Designing a minibinder against a SWIM zinc finger family protein

The target is a SWIM zinc finger family protein from Streptosporangiales.

Target sequence: MPDITGAVAAKRSKAARYASEQDRFRLHSIRATMQSEHDERHIGFEDGSWSCTCTFFADHKTCSHVMALALILKEQAGLQLRDELE

Starting binder sequence: LLELRVRIKKLSDNEARLELEFGNFSMEMTMEGDSVEDAFIAALIYKRAMGEFARLMLSEYLSEKELENFDRQFEEKKKNFPDMFLEVFSN

Computed backbone of the complex, before any changes:
């Protein structure tokens, strides 16, 4: 299983540096919705702040889905820039 | 109920929105650049991240067959993304 917690902390520091090098574009906001018969989950990012409607996020101000999305964004932006521009 | 929809919209001279819908999952990302071209480059970069997150969310709900259907359609959308790019910039 991946070492998400430690890796996320280290990659956030690197992503902040890379973001300053890519000042010509930025991500304003994200909205995601997953709807099931018994639950509707909203995950968001806006003005530098994450949100999620799950109970874990209410208690801890983060959750597995927010952490996964943040990690995906940091790793994909750095790695995919080379591939996508070709 | 199994059609993947991916769209990119020009919001302004320097803003674009990337949208994805599949089944009960939907997601949008709004990007800003120094120009609309830079905003669309950002959308291209984040399209793969959006697809990965969508797959992660869907994997906790949908069957393996539904996920294979998502993967197949997302790969098809990746091939068509440059054409969407050209359409916007031709305007």

All structures and binding outcomes here are computed predictions, with no measured affinities behind them.

1. On a quick pass, N24D+M29R+E32R seems to hurt predicted binding severely. In the starting design, binder N24 hydrogen-bonds to target Q35, binder M29 rests against target L27 and I30, and binder E32 pairs backbones with target R26 and hydrogen-bonds to H28. The candidate has no reliable pose, so its contacts are unknown. Burying a charge at position 29 or bringing an arginine near target R26 could be costly, but no substitution can be singled out.

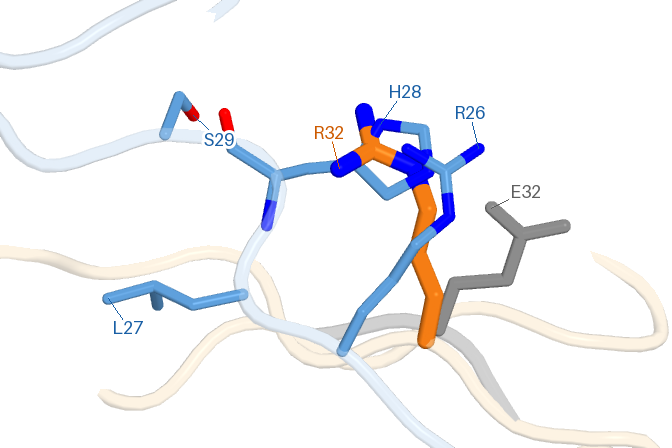
E32R, overlaid on the earlier design's pose near target R26, L27, H28 and S29, with the old side chain gray, the new one orange and target residues blue. Here and below, any dashes link polar atoms that lie close in one sampled model; the discussion ignores those that don't recur across predictions.

2. After E32L, the binder is predicted to bind as before. The leucine gives up the hydrogen bond to target H28, but lies against H28 and R26 and keeps the backbone bond to R26. Backbone pairing between strands depends little on the side chain, which may explain the tolerance. The starting design remains the best design so far.

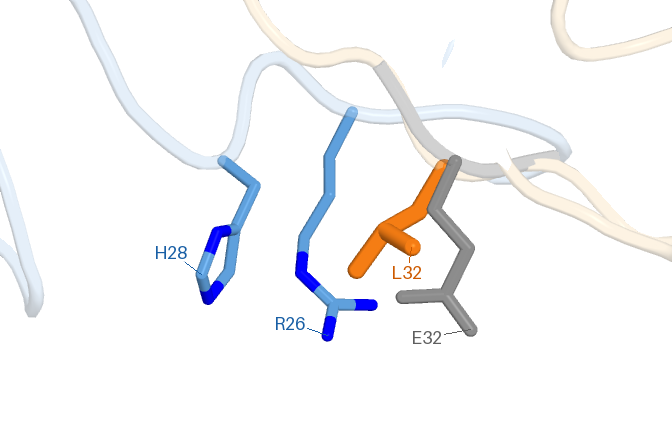
E32L beside target R26 and H28, with the old binder overlaid on the new pose.

3. Once F53N is introduced, the predicted interaction weakens. F53, on the binder's first helix, covers target H65, L69 and I72. Asparagine still touches L69 and I72 and hydrogen-bonds to the L69 backbone, but it no longer packs against H65. A small polar group probably cannot replace an aromatic ring on this largely nonpolar patch, even with a new salt bridge from binder E60 to target R41. F53 stays.

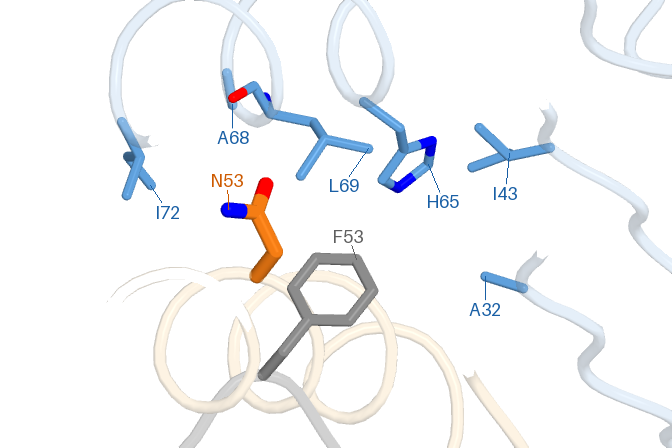
F53N among target H65, A68, L69 and I72.

4. The I45Y candidate comes out level in predicted affinity. Binder I45, on the same helix, touches target F25, A77 and L81. Tyrosine instead meets A19, Q76 and A77 and hydrogen-bonds to the A77 backbone. One set of contacts appears to be traded for another of similar worth, and the substitution is not kept.

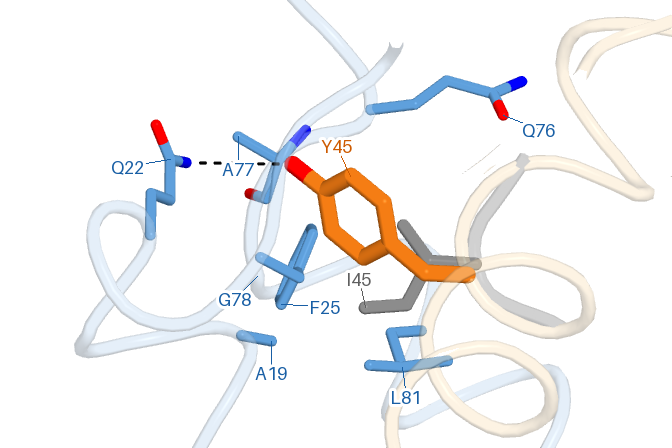
I45Y near target A19, F25, Q76, A77 and L81, with the old binder overlaid on the new pose.

5. At first pass, E60S seems neutral for predicted binding. Binder E60 only grazes target H65, and serine makes no lasting contact. Packing by binder I45, R48 and A49 also slips without evident cost, which suggests that those particular contacts contribute little. E60 is retained.

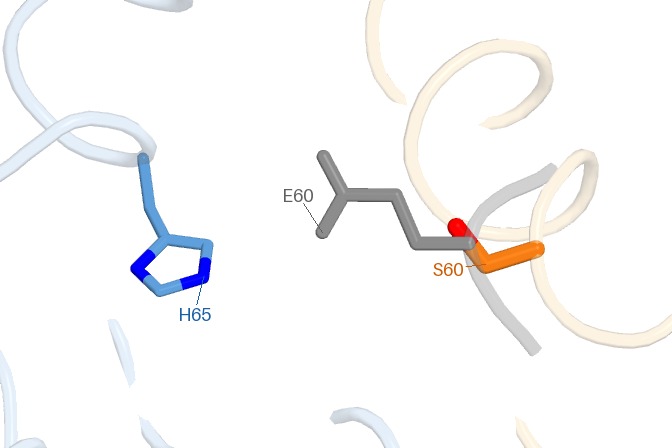
E60S near target H65.

6. After I45V, the binder is expected to bind about as tightly as before. The shorter side chain keeps target F25 and L81 and lets go of A77. With both valine and tyrosine tolerated, position 45 appears undemanding about size. The starting design is still the best design so far.

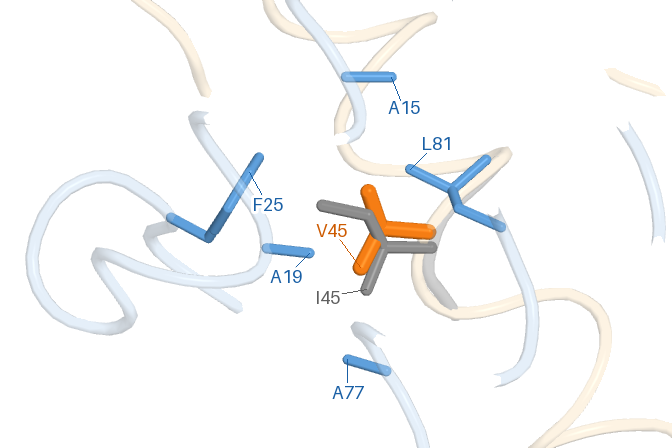
I45V near target F25, A77 and L81, with the old binder overlaid on the new pose.

7. With E32F+A42M+F53L in place, the modelled interaction weakens sharply. Binder F32 touches target H28 but loses the hydrogen bond to it and the backbone pairing with R26. Binder M42 meets target F25, as alanine did. Binder L53 keeps target L69 and I72 but loses H65, and binder M27 comes away from L69. The loss at H65 echoes F53N, although the frayed strand pairing could matter too. None of these is kept.

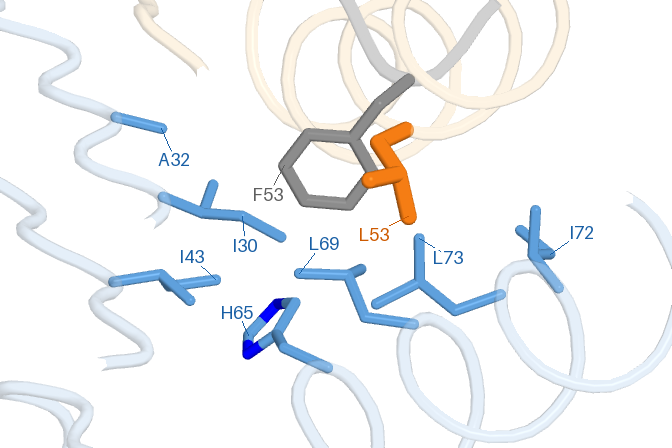
F53L among target I30, H65, L69, I72 and L73.

8. The Y46L candidate shows a gain in predicted affinity. Y46, on the binder's first helix, packs against target L27 and L73, whereas leucine only brushes F25, L27, L73, A77 and L79. Binder I45 and R48 lose some packing as well, so the contacts do not explain the gain. Possibly a smaller side chain without a hydroxyl sits more easily in this nonpolar hollow. This becomes the best design so far, and later candidates carry L46.

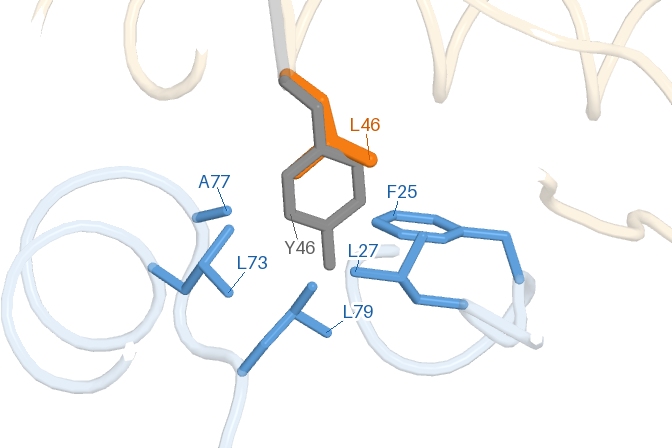
Y46L among target F25, L27, L73, A77 and L79.

9. A first look at S26D+E52N+M57E suggests no change in predicted binding. Binder D26 keeps the backbone pairing with target T33. Binder N52 keeps the hydrogen bond to target Q76 but loses I72. Binder E57 exchanges methionine's packing on target I43 and H65 for a salt bridge with R41. Gains and losses may cancel, and the design with Y46L alone goes forward.

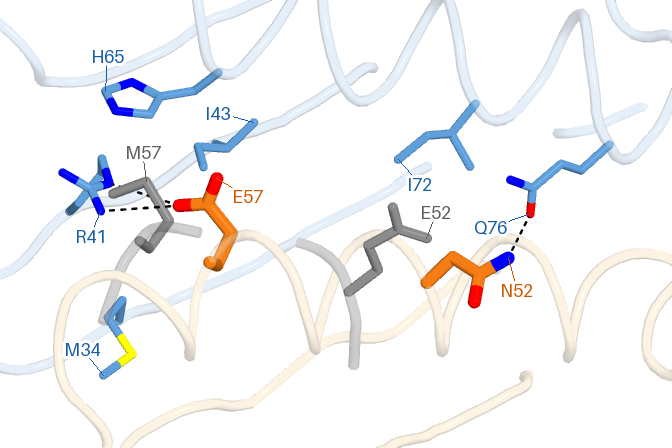
M57E and E52N, with target R41, I43, H65, I72 and Q76.

10. After A39L+E52R+L86R, the binder is predicted to bind more tightly. Binder positions 39 and 86 have no stable target contact before or after. R52 keeps glutamate's packing against target I72 and Q76 and replaces the hydrogen bond to Q76 with a salt bridge to E75. A long side chain with a positive tip suits a nonpolar surface bordered by an acid. Elsewhere, binder T30 gains a hydrogen bond to target S29, and binder D34 gains a backbone bond to target R24 and a salt bridge to R26. R52 is a plausible contributor, but it is not tested alone. All three substitutions enter the best design so far.

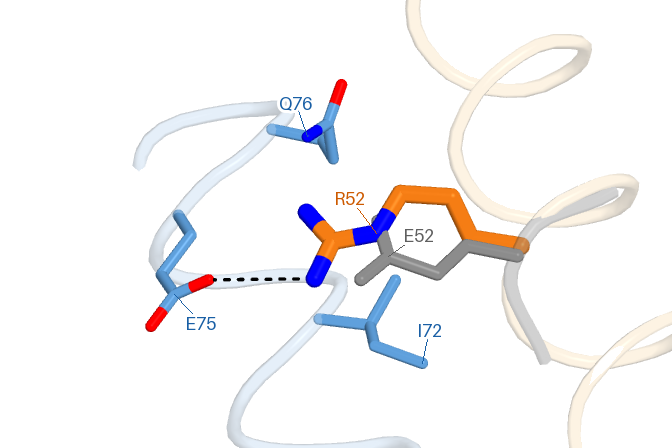
E52R beside target I72, E75 and Q76.

11. Once S26D+A49D+F53M is introduced, the computed interaction becomes far weaker. Binder D26 again pairs with target T33. Binder D49 puts a charge against nonpolar target I72, where alanine touched Q76. Binder M53 reaches target I30, L69, I72 and L73 but not H65, and binder M27 again loses L69. Since S26D also appears in a neutral candidate, suspicion falls on the other two, which cannot be separated here. The candidate is set aside.

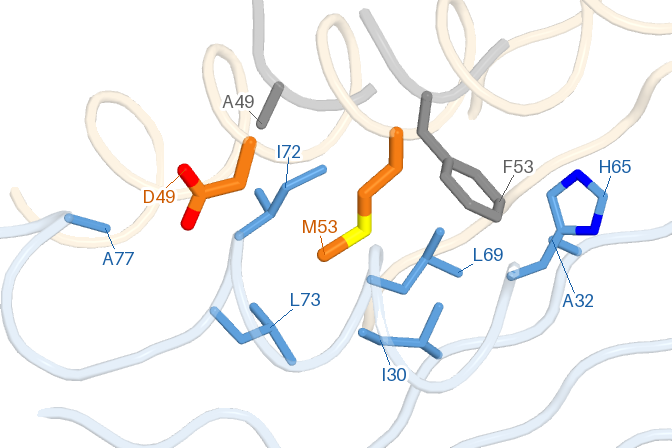
F53M and A49D, with target I30, H65, L69, I72 and L73.

12. For K78E, predicted affinity holds level. The position lies on the binder's second helix, and neither residue makes sustained contact with the target. Reversing a charge away from the interface seems to matter little, and K78 stays.

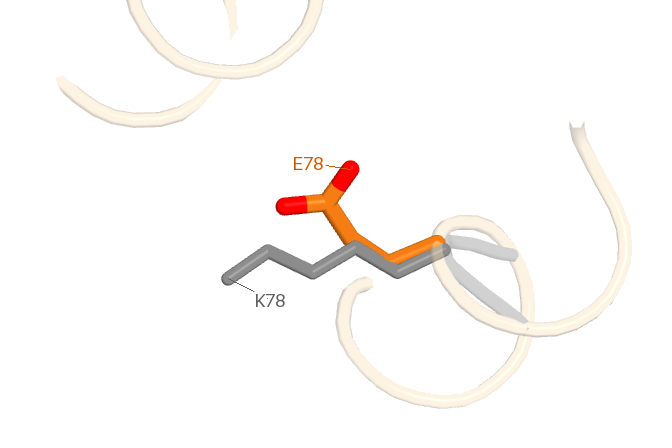
K78E, with no target residue close enough to draw.

13. On a quick pass, E3G appears to leave predicted binding unchanged. This loop residue near the binder's N-terminus has no lasting target contact as glutamate or glycine, so the interface has little to lose. The substitution is not carried forward.

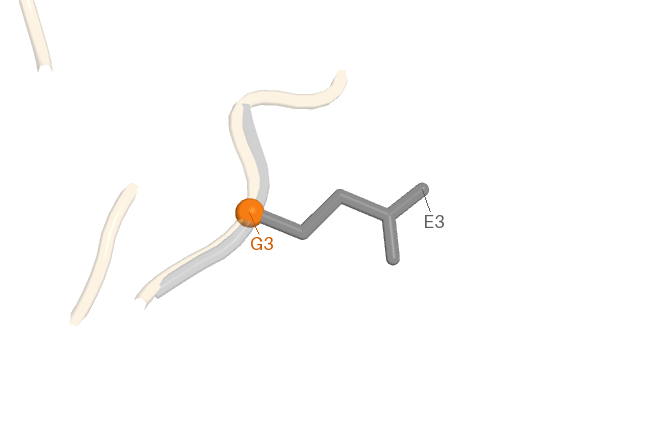
E3G, with no target residue near enough to show.

14. After T30S+D34E+L56I, the binder is expected to bind much as it did. Binder S30 preserves the backbone bonds to target H28 and S29 and the additional hydrogen bond to S29. Binder E34 preserves the contacts with target R24 and the salt bridge to R26. Binder position 56 merely shifts from grazing target A68 to grazing I72. Conserving the hydroxyl and the negative charge probably accounts for the tie, and the best design so far is unchanged.

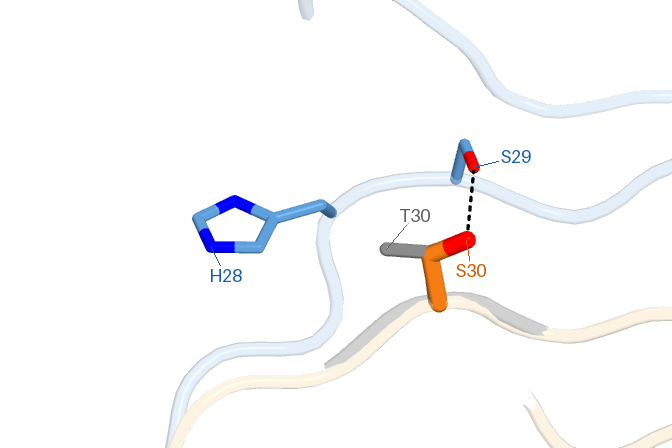
T30S beside target H28 and S29.

15. With F25S+S26W+F53V introduced, the predicted interaction weakens greatly. Binder F25 lies against target A32 and M34, whereas serine loses A32 and hydrogen-bonds to the Q35 backbone. Binder W26 keeps the T33 pairing and spreads over target R31, A32 and T33. Binder V53 loses target H65, binder M27 loses L69, and binder N24 loses its hydrogen bonds to Q35. Removing both aromatic rings may hollow out the interface, though the blame cannot be apportioned. The candidate is dropped.

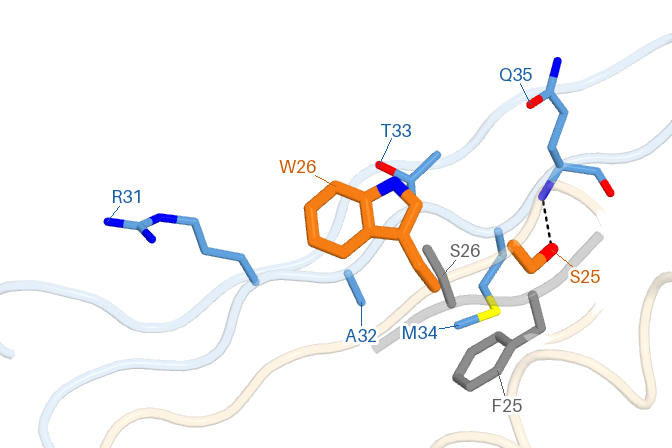
S26W and F25S along target R31, A32, T33, M34 and Q35.

16. The V36S candidate is at parity in predicted affinity. Position 36, on the binder's first helix, makes no persistent target contact with either side chain, which fits the lack of effect. V36 stays.

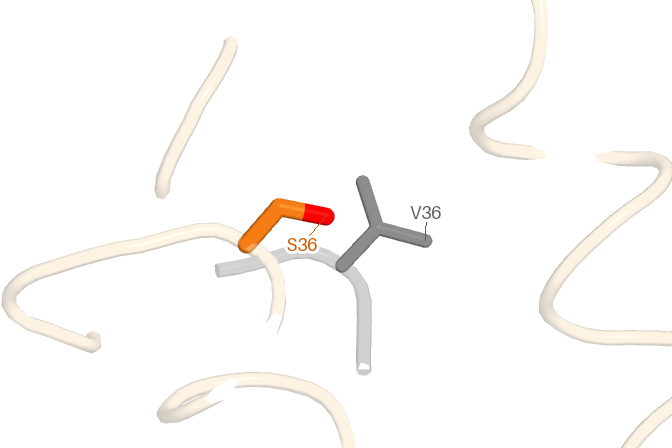
V36S, with no target residue close enough to appear.

The best design overall is candidate 10, which carries A39L+Y46L+E52R+L86R. It is predicted to bind far better than the starting design, and its interface is modelled with confidence.

Final binder sequence: LLELRVRIKKLSDNEARLELEFGNFSMEMTMEGDSVEDLFIAALILKRAMGRFARLMLSEYLSEKELENFDRQFEEKKKNFPDMFREVFSN

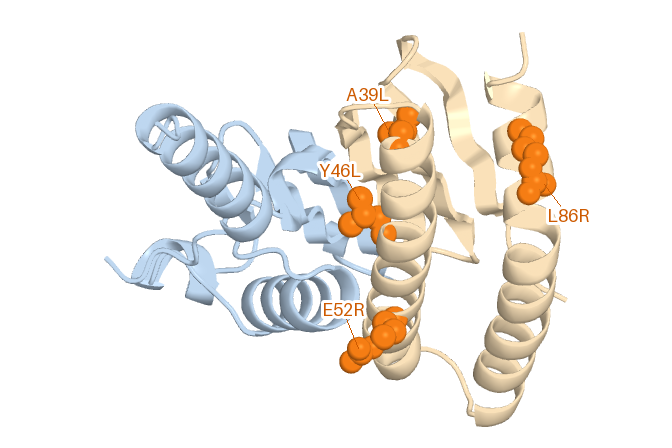
The whole final complex, with the target pale blue, the binder pale orange and side chains that differ from the start as orange spheres.

Against this target, the predictions favor a binder that lays a strand along the target's strand and a helix across the neighboring nonpolar surface. Binder N24, S26, E28, T30, E32 and D34 supply backbone bonds along target R24 to Q35. Acidic side chains at binder 28, 32 and 34 complement target R31 and R26, although leucine is tolerated at 32 in the starting design. Between them, nonpolar binder F25, M27 and M29 cover target A32, M34, L69, L27 and I30.

On the helix, the predictions favor phenylalanine at binder 53, spanning target H65, L69 and I72. Every replacement tried loses the H65 packing and belongs to a candidate with weaker predicted binding, though only asparagine is tested alone. They also favor leucine over tyrosine at binder 46, by target L27, and, less certainly, arginine at 52, facing target E75. Binder M57, L58 and Y61 complete the packing around target M34. Binder positions 45 and 60 tolerate the changes tried, as do 3, 36 and 78, which lack steady target contact.

The predictions argue against replacing binder F53. More tentatively, because the evidence comes from combined substitutions, they disfavor shrinking binder F25, placing a charge at binder 29 or 49, and disturbing the backbone pairing at either end of the strand.